Target, a DUF4440 domain-containing protein: MAARRSRTEDSMTDHEAVAKNVEAFRLAQIAADPKALDALCADDLSYSHSSGFLEDKAAFVANATDGKTEFLSITYKDPTIKIVGPAAIVRFHWMAEMMTGGQKVTNSLHILMNWLKQGDEWKLLSRSATKL

Starting minibinder: GLTREQAEEVLAQLAEYGPETLAAVWARKRPVIKSIPERLAKAVMTGDPDKLTPEELEELFSVLVDLRT

The predicted pose of the binder on its target:
Amino acid sequence: MAARRSRTEDSMTDHEAVAKNVEAFRLAQIAADPKALDALCADDLSYSHSSGFLEDKAAFVANATDGKTEFLSITYKDPTIKIVGPAAIVRFHWMAEMMTGGQKVTNSLHILMNWLKQGDEWKLLSRSATKL
Amino acid sequence: GLTREQAEEVLAQLAEYGPETLAAVWARKRPVIKSIPERLAKAVMTGDPDKLTPEELEELFSVLVDLRT
Repeated sequence: MAARRSRTEDSMTDHEAVAKNVEAFRLAQIAADPKALDALCADDLSYSHSSGFLEDKAAFVANATDGKTEFLSITYKDPTIKIVGPAAIVRFHWMAEMMTGGQKVTNSLHILMNWLKQGDEWKLLSRSATKL
Repeated sequence: GLTREQAEEVLAQLAEYGPETLAAVWARKRPVIKSIPERLAKAVMTGDPDKLTPEELEELFSVLVDLRT
């Protein structure tokens, strides 16, 4: 009973932990924060842009923080999280307002993220985008 | 439309990805067109937007947006 009480009150569910890290990723992308992005991503990250262009972790973090794209806002609409053992399937409609190529532009994507529990932490393992 | 300075910035950012990446993304966006027109690829590599139409510039900007998102 005491161990169950401790888990219920003091530990996050996997769903809550993934939701927290998904929100942290949204904020880190807006902030272009290389330490936050590095901490949230698995070493084996495979990140696909809406173009099909693939980045590993080092490339993703470098390009997300190079100052050439400024996210003025990013909204995740209708997010879902499904926990499947050590994996989490996260989906949402991604809407962003951004400055890139010298222009202000909006973009809308449907995102698939796969998070993997590594030890006590959930890390982003893969991301893909479908253009809407 | 893009100003000259905006067009030059788009071309410069596309050039950093290199011609192979540009060609692959171009082909993916065009189910019936297999390759990027040479004049567009040359404009990206030279950074010179003067011979591009506004429509071509918007298409290249769309490629850049897709590469960044």

All structures and binding outcomes below came from computation, not from measurement.

## Design 1: position 13

With methionine in place of the binder's Gln13, the complex was predicted to be far more stable. Both side chains lay against target Lys68 from helix 1. Methionine may have better suited the lysine's hydrocarbon stem. This design became the current lead.

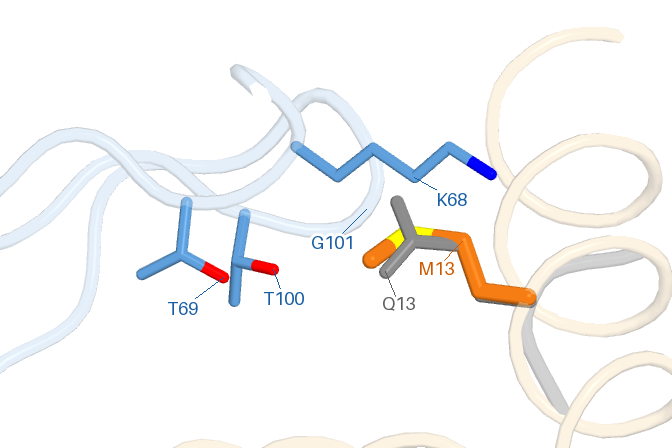
Methionine (orange) in place of Gln13 (gray), with target Lys68, Thr69, Thr100 and Gly101 (blue). The close-ups each come from a single predicted structure, whose polar contacts are dashed; a bond that most other predictions lack is treated as absent in the text.

## Design 2: positions 66, 68 and 69

Glutamine in place of Asp66, with leucines in place of Arg68 and Thr69, rendered the binder far less potent in the prediction. The original residues had formed salt bridges to target Lys131 and Asp66, plus several hydrogen bonds. The variant could not be placed reliably, and no single swap could be blamed. The current lead stood.

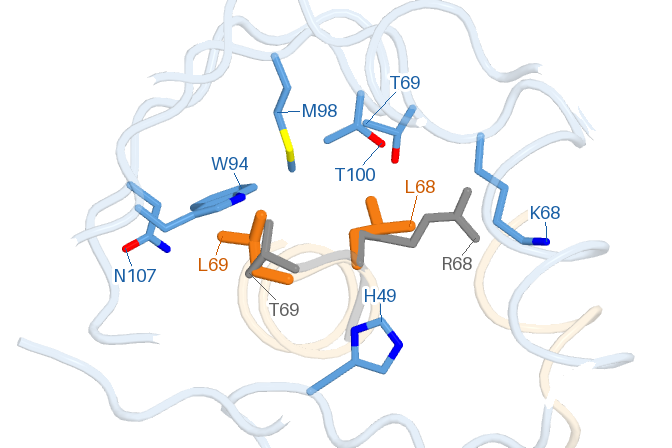
Leucines in place of binder Arg68 and Thr69, with target His49, Thr69, Trp94 and Asn107.

## Design 3: positions 25, 66 and 68

The variant with leucine in place of Val25, tyrosine in place of Asp66 and glutamate in place of Arg68 was modelled as a severely compromised binder. No dependable binding position emerged. Removing the charge paired with target Lys131 and reversing the one facing target Asp66 plausibly contributed. All three swaps were dropped.

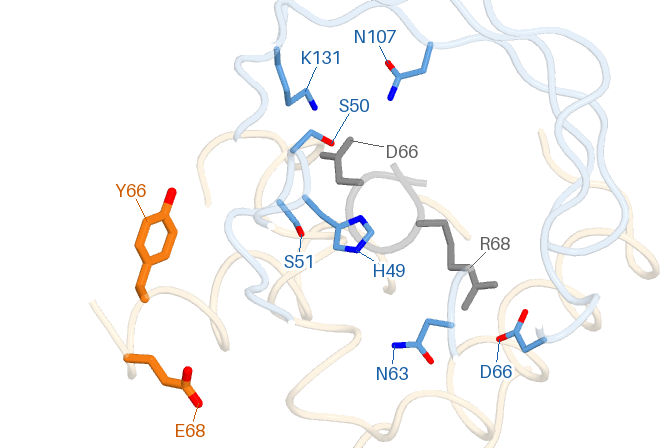
Tyrosine and glutamate in place of binder Asp66 and Arg68, overlaid on the earlier pose, with target Ser51, Asp66 and Lys131.

## Design 4: position 25

Bottom line on alanine in place of Val25: poorer predicted binding. Valine, on helix 2, had rested against target Ser51, which the shorter alanine scarcely reached. A new contact between binder Val65 and target Met98 apparently did not compensate, and Val25 stayed.

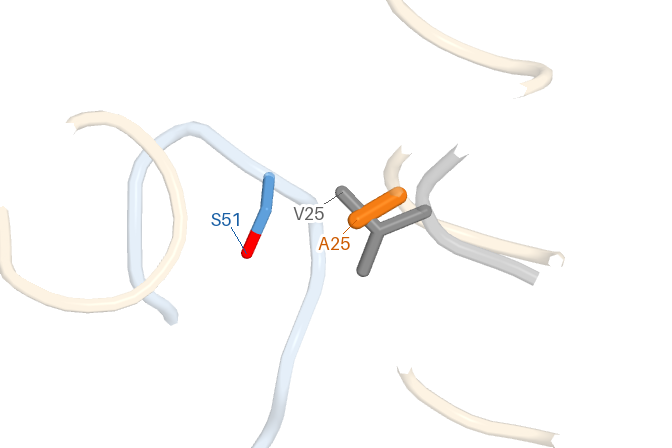
Alanine in place of Val25, with target Ser51.

## Design 5: position 65

Once the binder acquired alanine in place of Val65, the computed complex was less stable. On helix 4, valine had touched target Val105 and Asn107. Alanine reached only Val105, suggesting that the extra bulk mattered. Valine was retained.

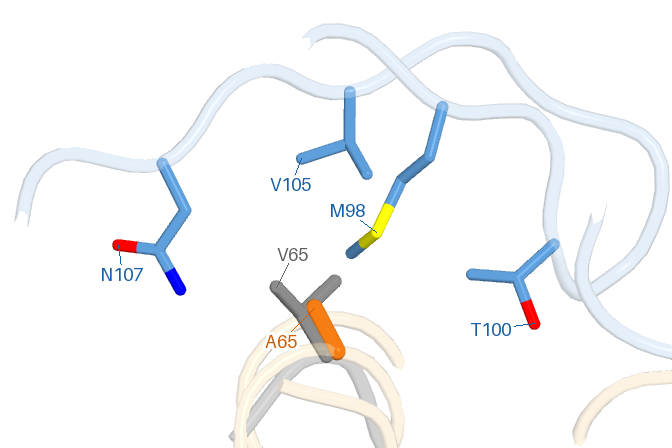
Alanine in place of Val65, with target Val105 and Asn107.

## Design 6: position 61

Threonine in place of Phe61 lowered the binder's predicted potency. The ring on helix 4 had covered target Thr100, Gln103 and Val105. Threonine hydrogen-bonded to Gln103 instead, and binder Asp66 gained a hydrogen bond to target Ser50, but these seemed a poor exchange for that packing. Phenylalanine stayed.

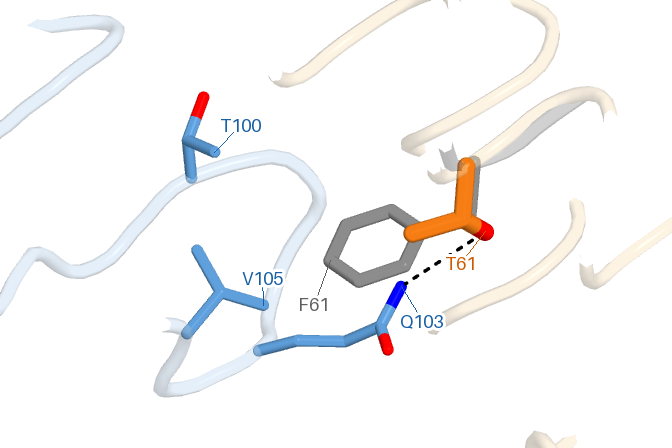
Threonine in place of Phe61, with target Thr100, Gln103 and Val105.

## Design 7: position 26

The variant with methionine in place of Trp26 behaved as an improved binder in the prediction. Neither residue made lasting contact with the target from this helix 2 position, so the contacts left the gain unexplained. The swap joined Met13 in the current lead.

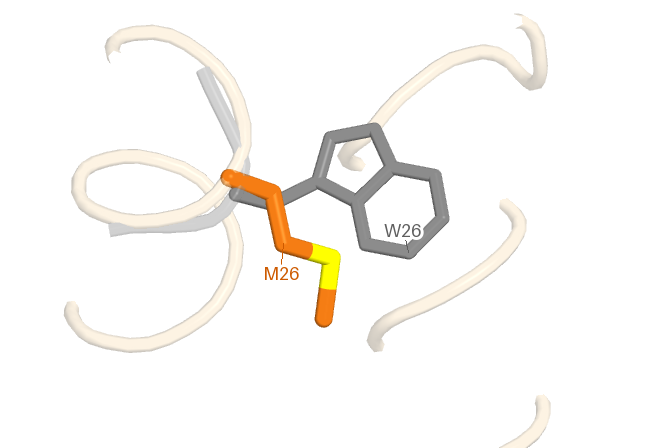
Methionine in place of Trp26, with no target residue near enough to draw.

## Design 8: positions 6, 10 and 29

Bottom line on phenylalanine in place of Gln6, arginine in place of Val10 and alanine in place of Lys29: much poorer predicted binding. Gln6 had hydrogen-bonded to the backbone of target Gly102, Val10 had touched target Gly101, and Lys29 had sat near target Lys131. The variant's placement was uncertain. Bulkier helix 1 residues may have crowded the glycine loop, though no swap was isolated. None was kept.

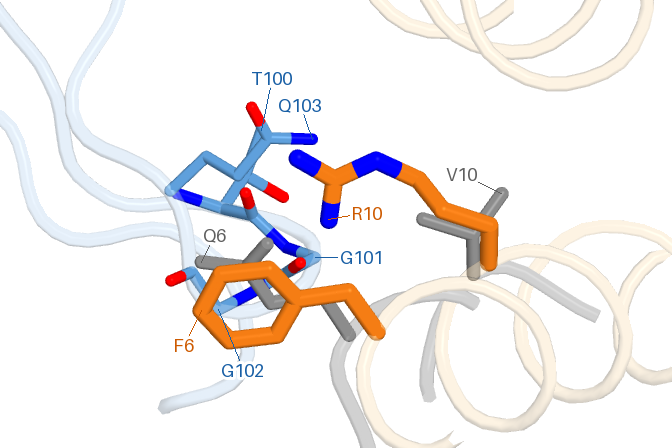
Phenylalanine and arginine in place of Gln6 and Val10, overlaid on the earlier pose, with target Thr100 through Gln103.

## Design 9: position 61

With histidine in place of Phe61, the complex was expected to be less stable. Histidine still touched target Gln103 and hydrogen-bonded to the backbone of target Thr100, but lost target Val105. As with threonine, a polar contact apparently could not replace broad hydrophobic coverage. The current lead held.

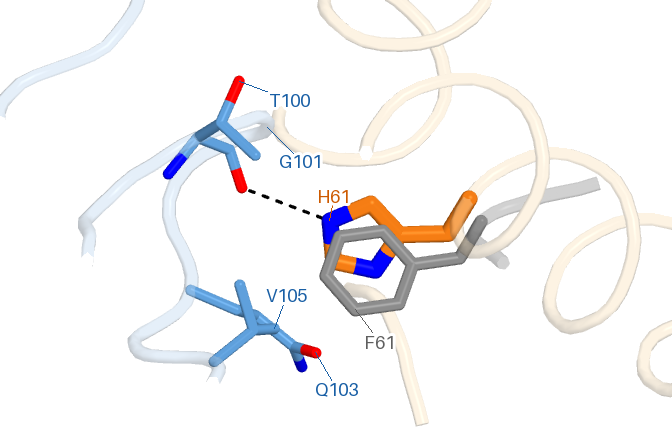
Histidine in place of Phe61, with target Thr100, Gln103 and Val105.

## Design 10: position 9

Arginine in place of Glu9 left the modelled binder neither more nor less potent. This helix 1 position kept its contact with target Gly101 and added Gly102. The uncharged glycines seemed to tolerate either charge. Glu9 stayed.

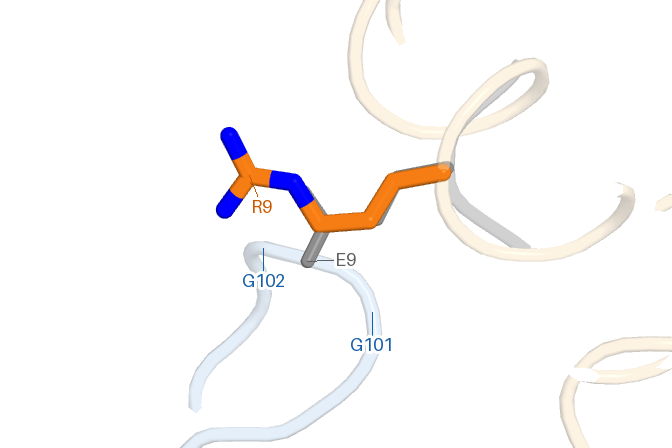
Arginine in place of Glu9, with target Gly101 and Gly102.

## Design 11: position 10

The variant with alanine in place of Val10 was predicted to be a compromised binder. Alanine only grazed target Gly101, where valine had fitted closely. Binder Gln6 also lost its packing against target Gln103, as did binder Val65 against target Val105, suggesting wider loosening. The swap was dropped.

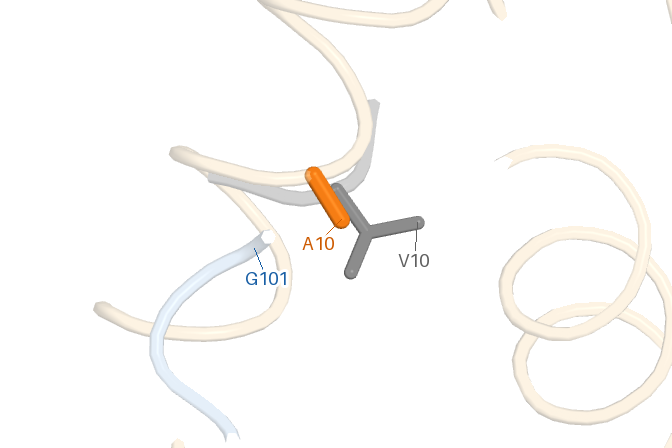
Alanine in place of Val10, with target Gly101.

## Design 12: position 13

Bottom line on glutamine back in place of Met13: poorer computed binding. Methionine's packing against target Lys68 gave way to glancing contacts with that residue, Thr100 and Gly101, and binder Gln6 lost its hydrogen bond to target Gly102. This agreed with the first design, and methionine stayed.

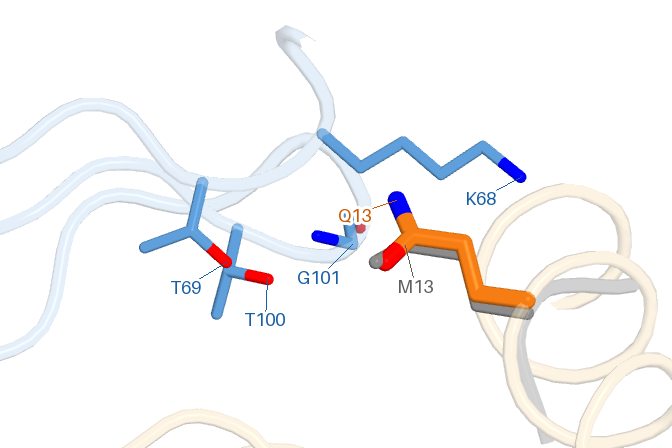
Glutamine in place of Met13, with target Lys68, Thr100 and Gly101.

## Design 13: positions 2, 21 and 29

With methionine in place of Leu2, valine in place of Thr21 and arginine in place of Lys29, the predicted complex was more stable. Their target neighbours remained Gln103, Phe53 and the like-charged Lys131, respectively. Valine on helix 2 may have suited the aromatic ring better than polar threonine did, but its effect could not be separated from the two loop swaps. All three entered the current lead.

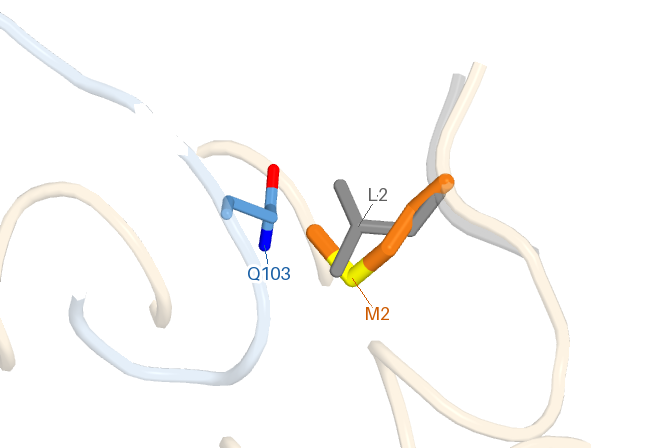
Methionine in place of Leu2, with target Gln103.

## Design 14: position 42

Alanine in place of Lys42 left predicted potency about the same. Neither residue engaged the target steadily from helix 3, which fitted that result. The swap was not carried forward.

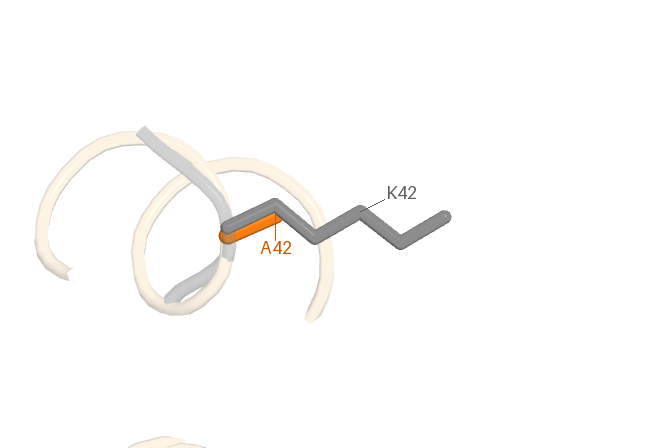
Alanine in place of Lys42, with no target residue near enough to draw.

## Design 15: positions 9, 61 and 66

The variant with threonine in place of Glu9, alanine in place of Phe61 and glutamate in place of Asp66 was modelled as a much weaker binder. Thr9 lost a hydrogen bond to target Gly102, and Ala61 merely brushed target Gln103, while Glu66 preserved aspartate's contacts. Losing the ring probably contributed, given the earlier single swaps there, but its share was unknown. The current lead stood.

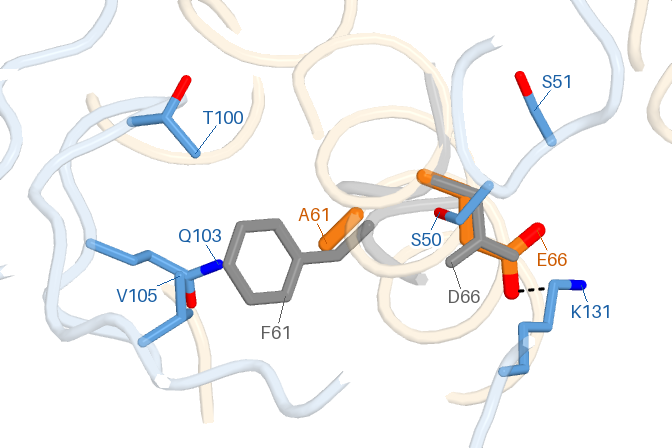
Glutamate and alanine in place of binder Asp66 and Phe61, with target Ser51, Gln103, Val105 and Lys131.

## Design 16: position 8

Bottom line on arginine in place of Glu8: far poorer predicted binding. Neither residue held a target contact from helix 1. Binder Gln6 stopped packing against target Gly102, which hardly explained so large a drop. Glu8 stayed.

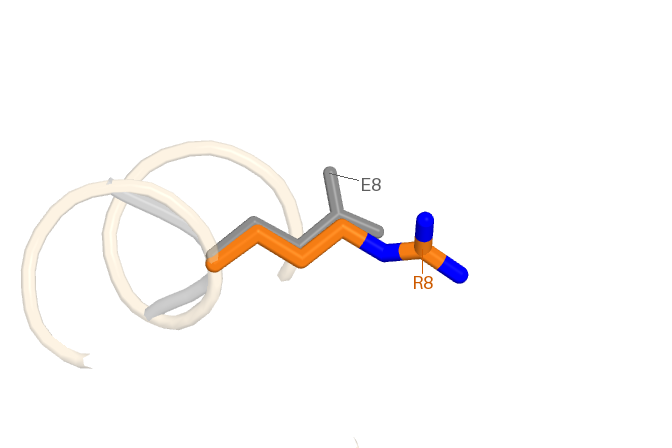
Arginine in place of Glu8, with no target residue near enough to draw.

## Design 17: position 67

With tryptophan in place of Leu67, the computed complex was less stable. This helix 4 residue kept its backbone hydrogen bond to target His49 and its contact with Phe53, but lost Ser51. The larger, flat ring perhaps fitted less snugly. Leucine was retained.

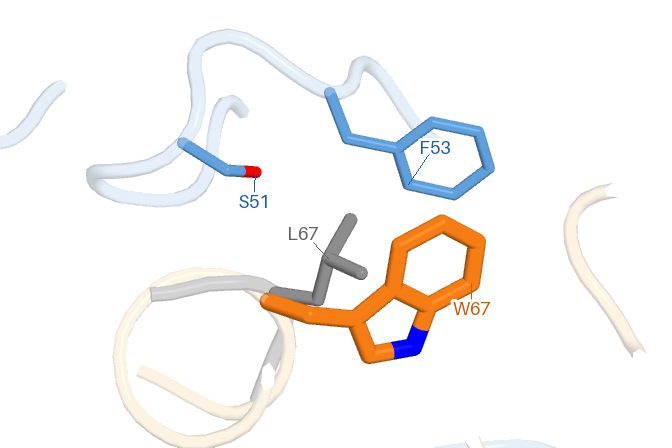
Tryptophan in place of Leu67, with target Ser51 and Phe53.

## Design 18: position 66

Phenylalanine in place of binder Asp66 sharply reduced predicted potency. Aspartate had paired with target Lys131 while its backbone hydrogen-bonded to target Ser50 and Ser51. The variant yielded no trustworthy arrangement, suggesting that this polar site could not accommodate a bulky, uncharged ring. The swap was dropped.

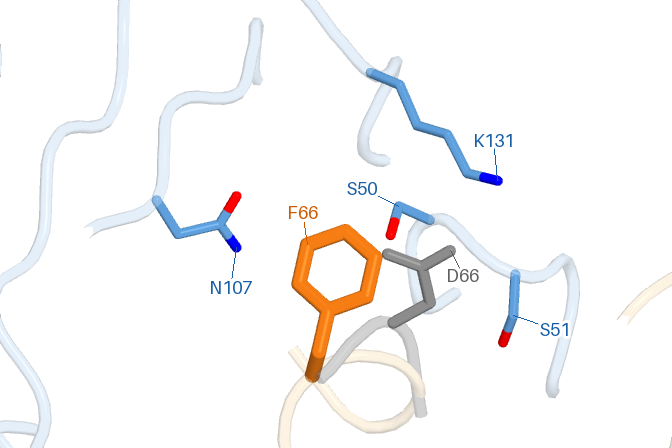
Phenylalanine in place of binder Asp66, with target Ser50, Ser51, Asn107 and Lys131.

## What the predictions favored

Design 13 was the best overall, with far better predicted binding than the start. It carried Met2, Met13, Val21, Met26 and Arg29.

Final sequence: GMTREQAEEVLAMLAEYGPEVLAAVMARRRPVIKSIPERLAKAVMTGDPDKLTPEELEELFSVLVDLRT

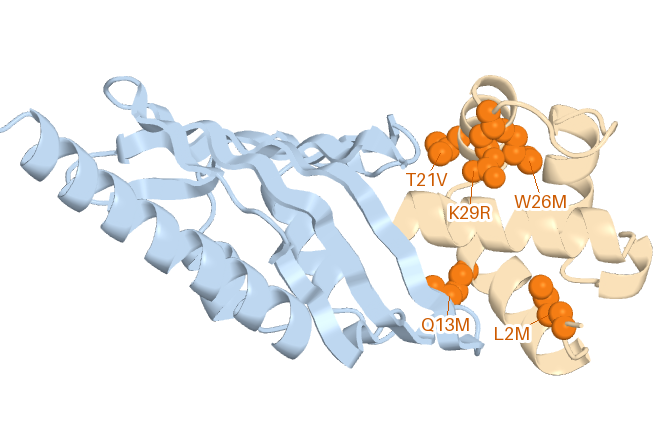
The final complex, with the target pale blue, the binder pale orange and changed side chains as orange spheres.

On the binder's helix 4, the predictions favored an acidic residue at 66 facing target Lys131, phenylalanine at 61 over target Thr100, Gln103 and Val105, and branched hydrophobic residues at 65 and 67. Binder Arg68 paired with target Asp66, and binder Thr69 hydrogen-bonded to target Ser50 and Asn107, although neither was swapped alone.

On helices 1 and 2, they favored methionine at 13 against target Lys68, and valines at 10 and 25 against target Gly101 and Ser51. Binder Met26 and Glu8 were preferred without steady target contacts, while Met2, Val21 and Arg29 were supported only as a group.

The predictions disfavored trimming the binder's packing residues to alanine, trading Phe61 for polar side chains, placing large rings at 66 or 67, and putting arginine at 8.